Designing a minibinder against a DUF1508 protein

A protein surface that offers both an open strand edge and exposed hydrophobic side chains poses a double problem: a binder must satisfy the backbone's hydrogen bonds while fitting the nonpolar groups around them. The target here, a DUF1508 domain-containing protein from Micromonosporaceae, presented such a site to an 81-residue minibinder. All structures, and all judgments of whether an edit strengthened, weakened or preserved binding, were computed rather than measured.

Target sequence: MIVWRLVASNNRVLGVSATGFPAVQDAITAIRTVRDGTSTASIEVLHVPDRDWTWRMHGGEGTVIAVSYRSYKRRIDCRRATERFAAAAPYAEVDPAVGRRGRFWSADQGVD

Starting binder: SEEEEEEEEGPVMKLEFEKNEEGEEANREFEEAMEEFQRRNAERLRRLQEEARGMSPRERNRLRYRYAQEFLRFYEERMRQ

Predicted structure:
Amino acid sequence: MIVWRLVASNNRVLGVSATGFPAVQDAITAIRTVRDGTSTASIEVLHVPDRDWTWRMHGGEGTVIAVSYRSYKRRIDCRRATERFAAAAPYAEVDPAVGRRGRFWSADQGVD
Amino acid sequence: SEEEEEEEEGPVMKLEFEKNEEGEEANREFEEAMEEFQRRNAERLRRLQEEARGMSPRERNRLRYRYAQEFLRFYEERMRQ
């Protein structure tokens, strides 16, 4: 299975796919849905009885398409996390993996 | 390793493959497609990288994004076959 993670420039994970995907193409399609739909999506903050707070993002049909990476002690921290996710997601580029054999693109040349 | 400061201008969507046989196979397939794309575009990639050295970090990131989109389109076509 494959998942996507939205990662900020400081390597902080802002959110993750709600499900795993059997193929990379499915994951790419899901990423596009999140990128294009963030401004119109509903993001729900939930209190989990044995957990603190989490969030989930619903797609156009109500399907959960993204979720919080972690739980939060306070509701306001969770709400702020949804705001950071929503602000970043529309501008996030898909960054293809750069493995030891695949140097897709590197401006810093010396560290591959 | 990578220069984190050069990437602070934008968030990214990263793919993550499960640490099992299924995930490793999918990752391998993705990397093989990337290597093939790079082979087919080797001269163009060299020119882009040379051109990018004179660009600002924002401009380099935009160029990287455009090239990545071309690869993803190539990958999608490959997987359809």

In the starting model, binder residues 12 to 16 formed a strand paired with the target's backbone, and two binder helices covered the neighboring surface. Each design was made from, and compared with, the best so far, called the parent. Edited residues always belong to the binder.

The first design, Phe37Ser, replaced a ring in the first helix that rested against target Phe104. In a word, the prediction was worse. The variant could not be placed reliably on the target, but serine was probably too small and polar to replace the aromatic contact. The parent was retained.

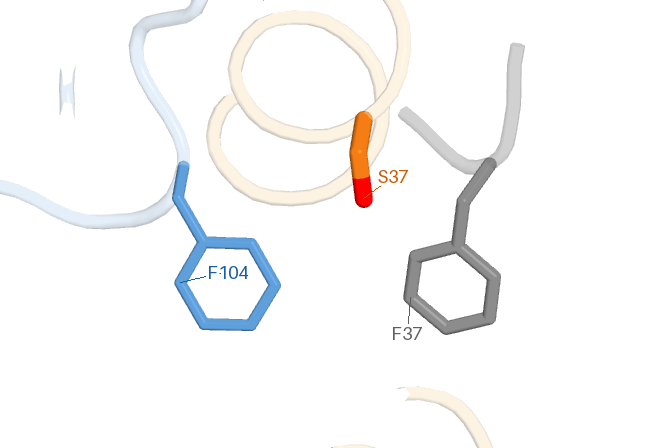
Phe37Ser laid onto the parent's pose near target Phe104, with the old side chain gray, the new one orange and the target blue. Only one of the repeated predictions is pictured each time, with dashes for its possible hydrogen bonds; only those that persist from model to model count as bonds in the text.

Ala52Ile enlarged a residue in the same helix that only grazed target Trp105. With this edit introduced, predicted affinity held about steady. Isoleucine packed against the tryptophan, while binder Met34 lost contact with target Ala97. The extra packing apparently brought no net benefit, and the edit was set aside.

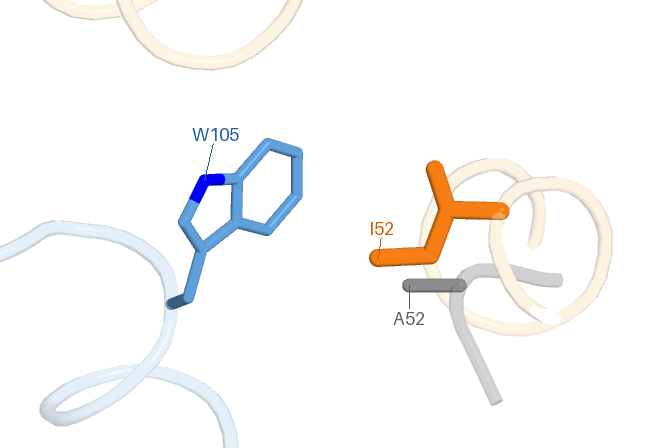
Ala52Ile beside target Trp105.

Val12Ser/Met13Phe/Lys14Phe/Arg64Lys changed three strand positions and one in the second helix. Val12 had touched target Asp95, Lys14 target Val7, and Arg64 target Trp105, while Met13 sat among target Trp4, Leu6, Ile31, Ala92 and Val94. Following these edits, the binder was expected to bind more tightly, and it became the parent.

The strand kept its backbone hydrogen bonds. Phe13 added target Ala89 and Glu93 to methionine's contacts, Phe14 lay against target Val7 and the Asp95 that Ser12 no longer touched, and Lys64 stayed on target Trp105. Binder Leu15 also gained target Val24. Fuller occupation of the hydrophobic pocket around position 13 is a plausible explanation, but no edit was isolated, so the credit belongs to the set.

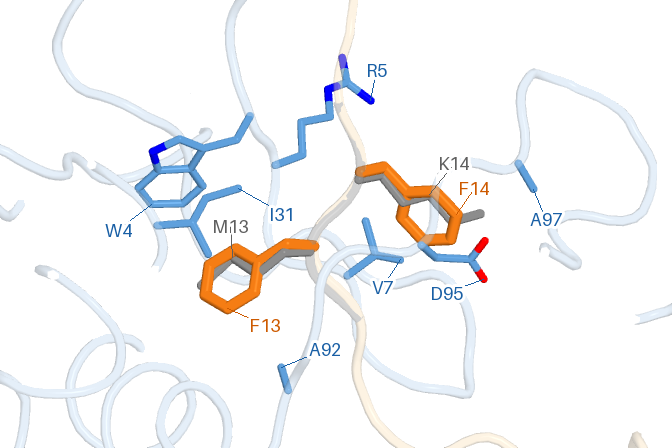
Met13Phe and Lys14Phe among target Trp4, Arg5, Val7, Ile31, Ala92 and Asp95.

Phe13Glu altered the residue in that pocket, whose backbone also hydrogen-bonded to target Glu93 and Asp95. Grafting it onto the parent greatly loosened the predicted grip. No dependable pose emerged. The likely cost was stripping water from a carboxylate to bury it among largely nonpolar side chains. Phe13 stayed.

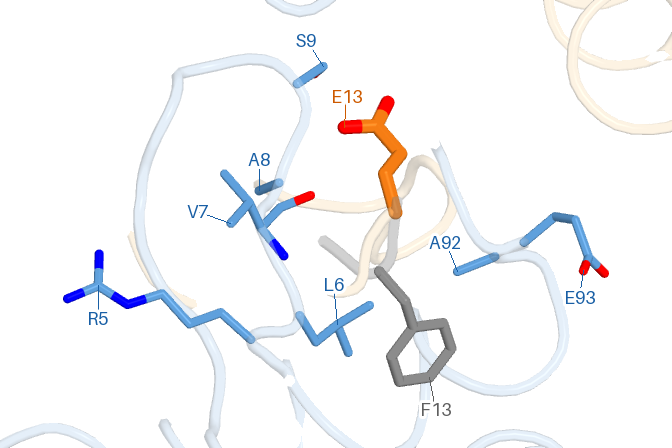
Phe13Glu laid onto the parent's pose near target Leu6, Val7, Ala92 and Glu93.

Next came Glu5Ile/Pro11Asn/Phe17Met/Phe30Lys. Glu5 had no persistent partner, but Pro11 had touched target Ala88 and Ala92, Phe17 target Ile2 and Val24, and Phe30 target Val24 and Pro96. This variant gave a loss in predicted affinity and was dropped.

The binder shifted on the target. Ile5 still had no steady partner, Asn11 traded target Ala92 for a backbone hydrogen bond to target Glu93, Met17 made only glancing contacts, and Lys30 lay against target Pro22. Removing both rings from target Val24 may have unsettled the interface, although the four effects could not be separated.

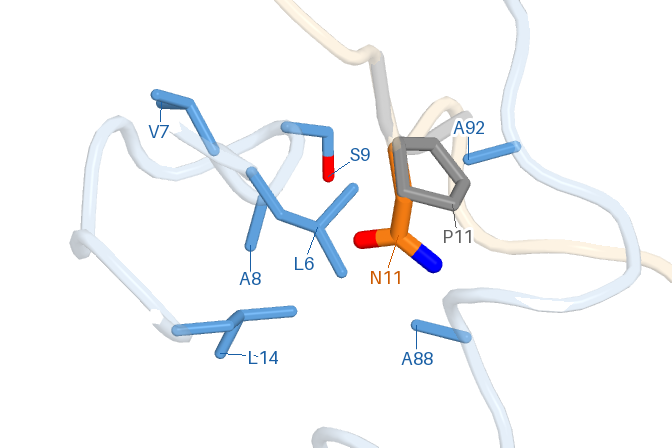
Pro11Asn near target Leu6, Ala8, Ser9, Ala88 and Ala92.

Gln38Val changed a first-helix residue that, in this parent, merely brushed target Phe104. The resulting binder was predicted to be comparable to the parent. Valine made no lasting target contact, and a few contacts changed elsewhere. The glutamine was probably contributing little, and the edit was not kept.

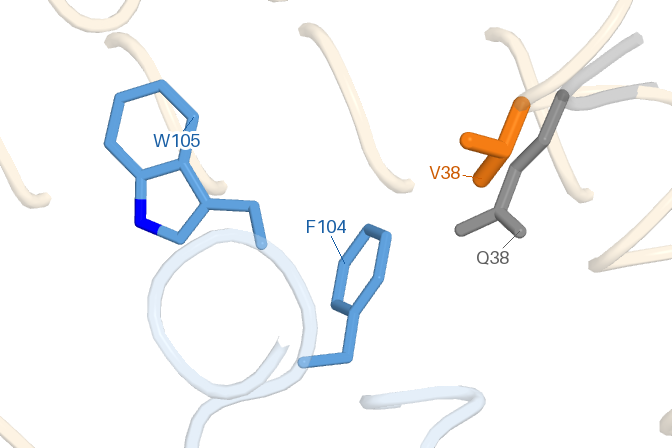
Gln38Val near target Phe104 and Trp105.

Phe30Asp replaced only the ring lying across target Val24 and Pro96. Put briefly, the predicted result was far worse, and the parent stood. There was no trustworthy pose to inspect, but a short, charged aspartate would be expected to cover those nonpolar residues poorly.

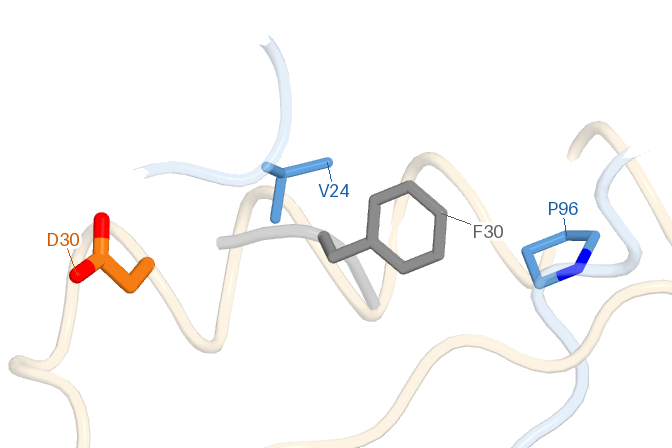
Phe30Asp laid onto the parent's pose beside target Val24 and Pro96.

Phe14Tyr added a hydroxyl to the strand ring that touched target Val7 and Asp95. With tyrosine in place, computed affinity stayed about level. Both contacts survived, as did the backbone hydrogen bond to target Arg5, suggesting that either ring could do the job. Phe14 was retained.

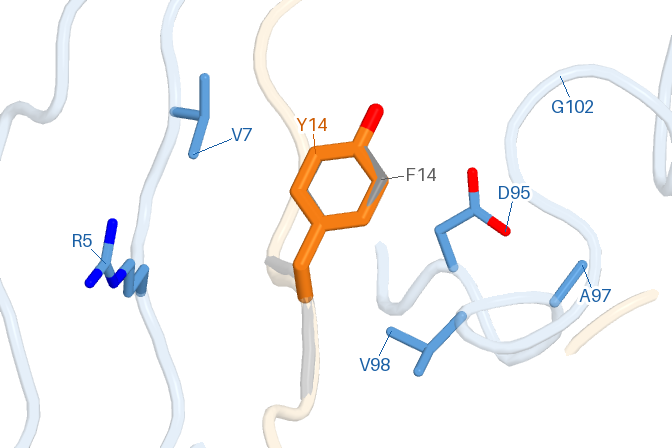
Phe14Tyr with target Arg5, Val7, Asp95 and Val98.

Glu9Val/Phe30Trp/Glu31Asp/Phe71Leu altered two acids and two rings. Glu9 and Glu31 had only skimmed target Gly102 and Val98, respectively. Phe30 had covered target Val24 and Pro96, and Phe71 had bridged target Pro96 and Phe104. After these edits, the binder was expected to bind far less tightly, and none was carried forward.

The pose was too uncertain to assign contacts. Enlarging one side chain and shrinking another beside target Pro96 may have spoiled the fit, but the other two edits could also have contributed.

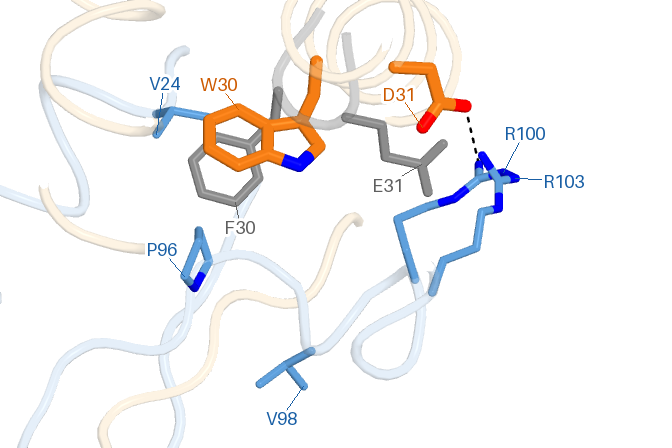
Phe30Trp and Glu31Asp near target Val24, Pro96 and Val98.

Gly10Ser gave a side chain to a loop residue in faint contact with target Ser9. Adding it to the parent left the modelled grip essentially unchanged. Serine found no steady partner. Elsewhere, binder Gln38 gained packing against target Phe104, and binder Glu16 lost its packing against target Arg5. Position 10 seemed peripheral, and glycine stayed.

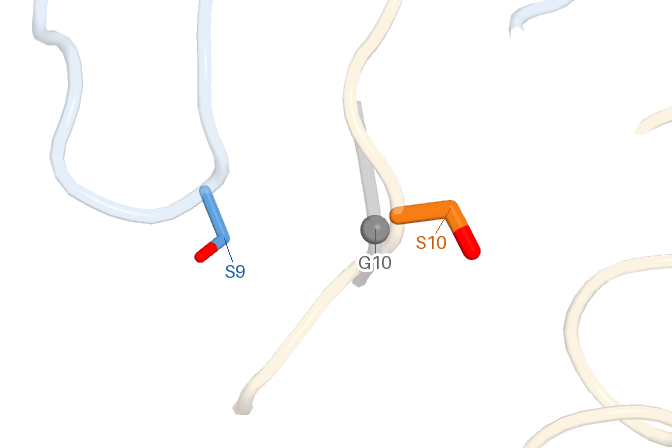
Gly10Ser beside target Ser9.

Tyr65Phe removed the hydroxyl from a second-helix residue that hydrogen-bonded to target Arg35 and touched target Glu93. This variant produced a large gain in predicted affinity and became the parent.

The hydrogen bond was gone, but the ring now packed against target Arg35, Tyr91, Ala92 and Glu93. Binder Leu15 and Ala68 gained contacts with target Val94 and Glu93, respectively, and binder Glu76 hydrogen-bonded to target Gln25. A hydroxyl must shed water and meet strict geometry to bond at an interface, so removing it may have freed the ring to settle more snugly.

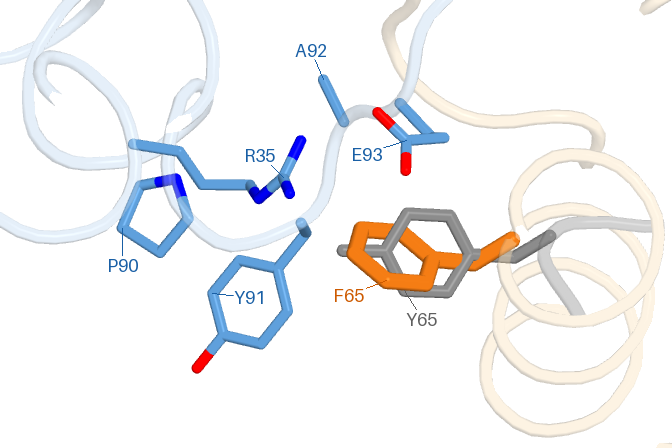
Tyr65Phe among target Arg35, Pro90, Tyr91, Ala92 and Glu93.

Leu63Ala shortened a second-helix side chain that leaned on target Trp105. This binder was a weaker candidate than the parent by prediction, and was discarded. Alanine scarcely reached the tryptophan, which suggested that leucine's cover of the broad indole ring had been useful.

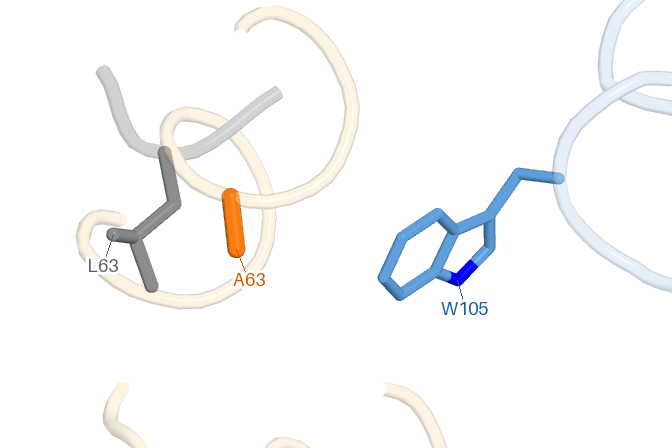
Leu63Ala beside target Trp105.

Pro11Gly changed the loop residue just before the strand, which sat against target Ala88 and Ala92. In short, the prediction was much worse. Glycine made only light contacts, and binder Asn61 and Phe65 both lost their hold on target Tyr91, although new contacts appeared with target Val98 and Arg100. Proline probably supplied both nonpolar packing and a restrained backbone leading into the strand. It was kept.

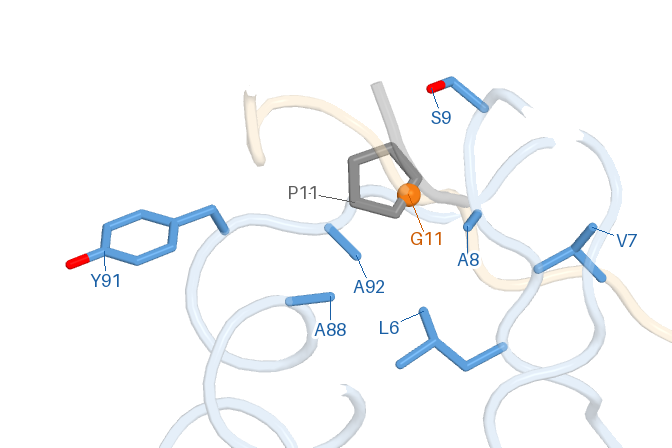
Pro11Gly near target Ala8, Ser9, Ala88, Tyr91 and Ala92.

Asn27Tyr put a ring at a first-helix position that had just reached target Val98. With this edit introduced, predicted affinity fell. Tyrosine did pack against that valine, but binder Leu15 lost target Val94, and binder Asn61 and Phe65 again lost target Tyr91. The local gain may have come at the expense of the fit elsewhere. The parent was unchanged.

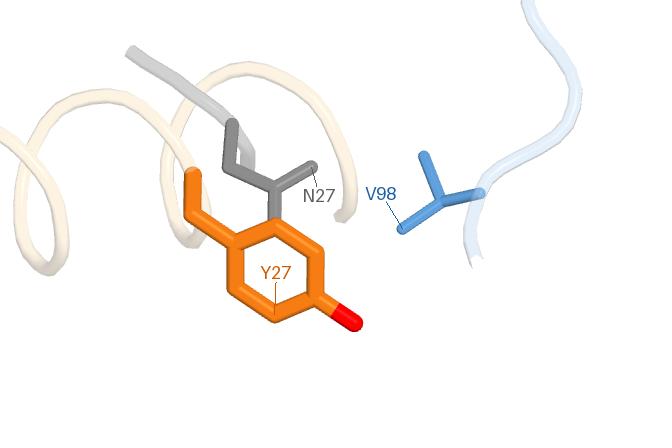
Asn27Tyr beside target Val98.

Glu18Pro replaced the loop residue just past the strand that touched target Met1 and hydrogen-bonded to its backbone. Following this edit, tighter binding was expected, and the design became the parent. Proline gave up the hydrogen bonds and packed against target Met1 and Ile2, while binder Leu15 lost contact with that isoleucine. Nonpolar contact and a stiffer loop plausibly outweighed bonds to a chain end that may be mobile.

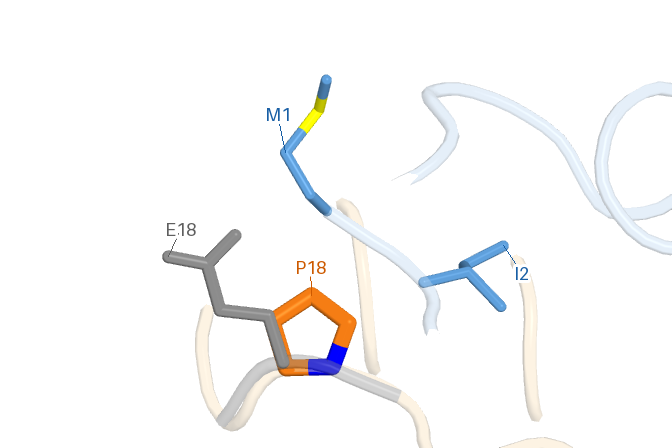
Glu18Pro with target Met1 and Ile2.

Leu15His changed a strand residue that rested on target Val24. Grafting it onto the parent sharply weakened the predicted grip, so leucine stayed. Histidine touched target Ile2, Val24 and Pro96, but the pose moved, and target Asp95 lost both its backbone hydrogen bond to binder Phe13 and its contact with binder Phe14. A polar ring in this nonpolar space probably disturbed the seating of the strand.

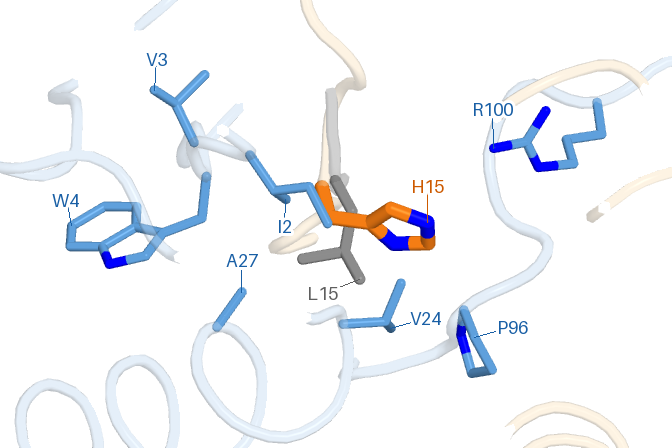
Leu15His among target Ile2, Trp4, Val24 and Pro96.

The best design overall was therefore Val12Ser/Met13Phe/Lys14Phe/Glu18Pro/Arg64Lys/Tyr65Phe. Its interface was modelled with confidence, and it was predicted to bind far better than the starting binder.

Final binder: SEEEEEEEEGPSFFLEFPKNEEGEEANREFEEAMEEFQRRNAERLRRLQEEARGMSPRERNRLKFRYAQEFLRFYEERMRQ

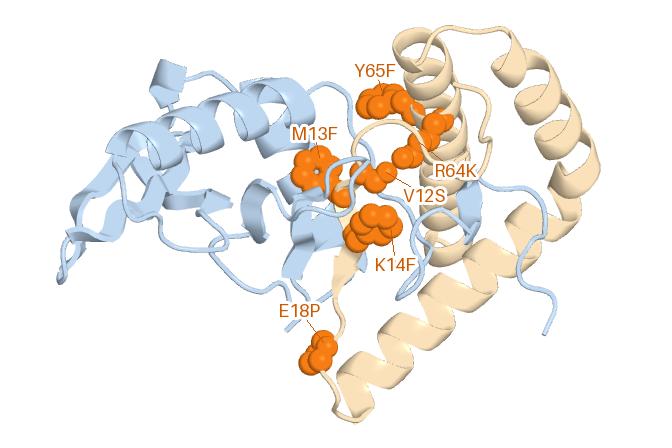
The final complex, with the target pale blue, the binder pale orange and side chains that differ from the start as orange spheres.

For this target, the predictions favored a binder strand paired with the backbone of target Val3, Arg5 and Val7 on one side and Glu93 and Asp95 on the other. Along it, they favored a large hydrophobic residue at binder position 13 and leucine over histidine at 15, with phenylalanine and tyrosine about equal at 14. Proline was preferred in both flanking loops, at 11 and 18.

On the binder's helices, they favored Phe30 over target Val24 and Pro96, Phe37 against target Phe104, Leu63 against target Trp105, and phenylalanine rather than tyrosine at 65, beside target Arg35 and Tyr91. Binder Phe17 and Phe71 also lined the interface, though neither was tested alone. Edits at 10, 38 and 52 made little difference. The predictions argued against acidic side chains at 13 or 30, small ones at 11, 37 or 63, and a bulky tyrosine at 27.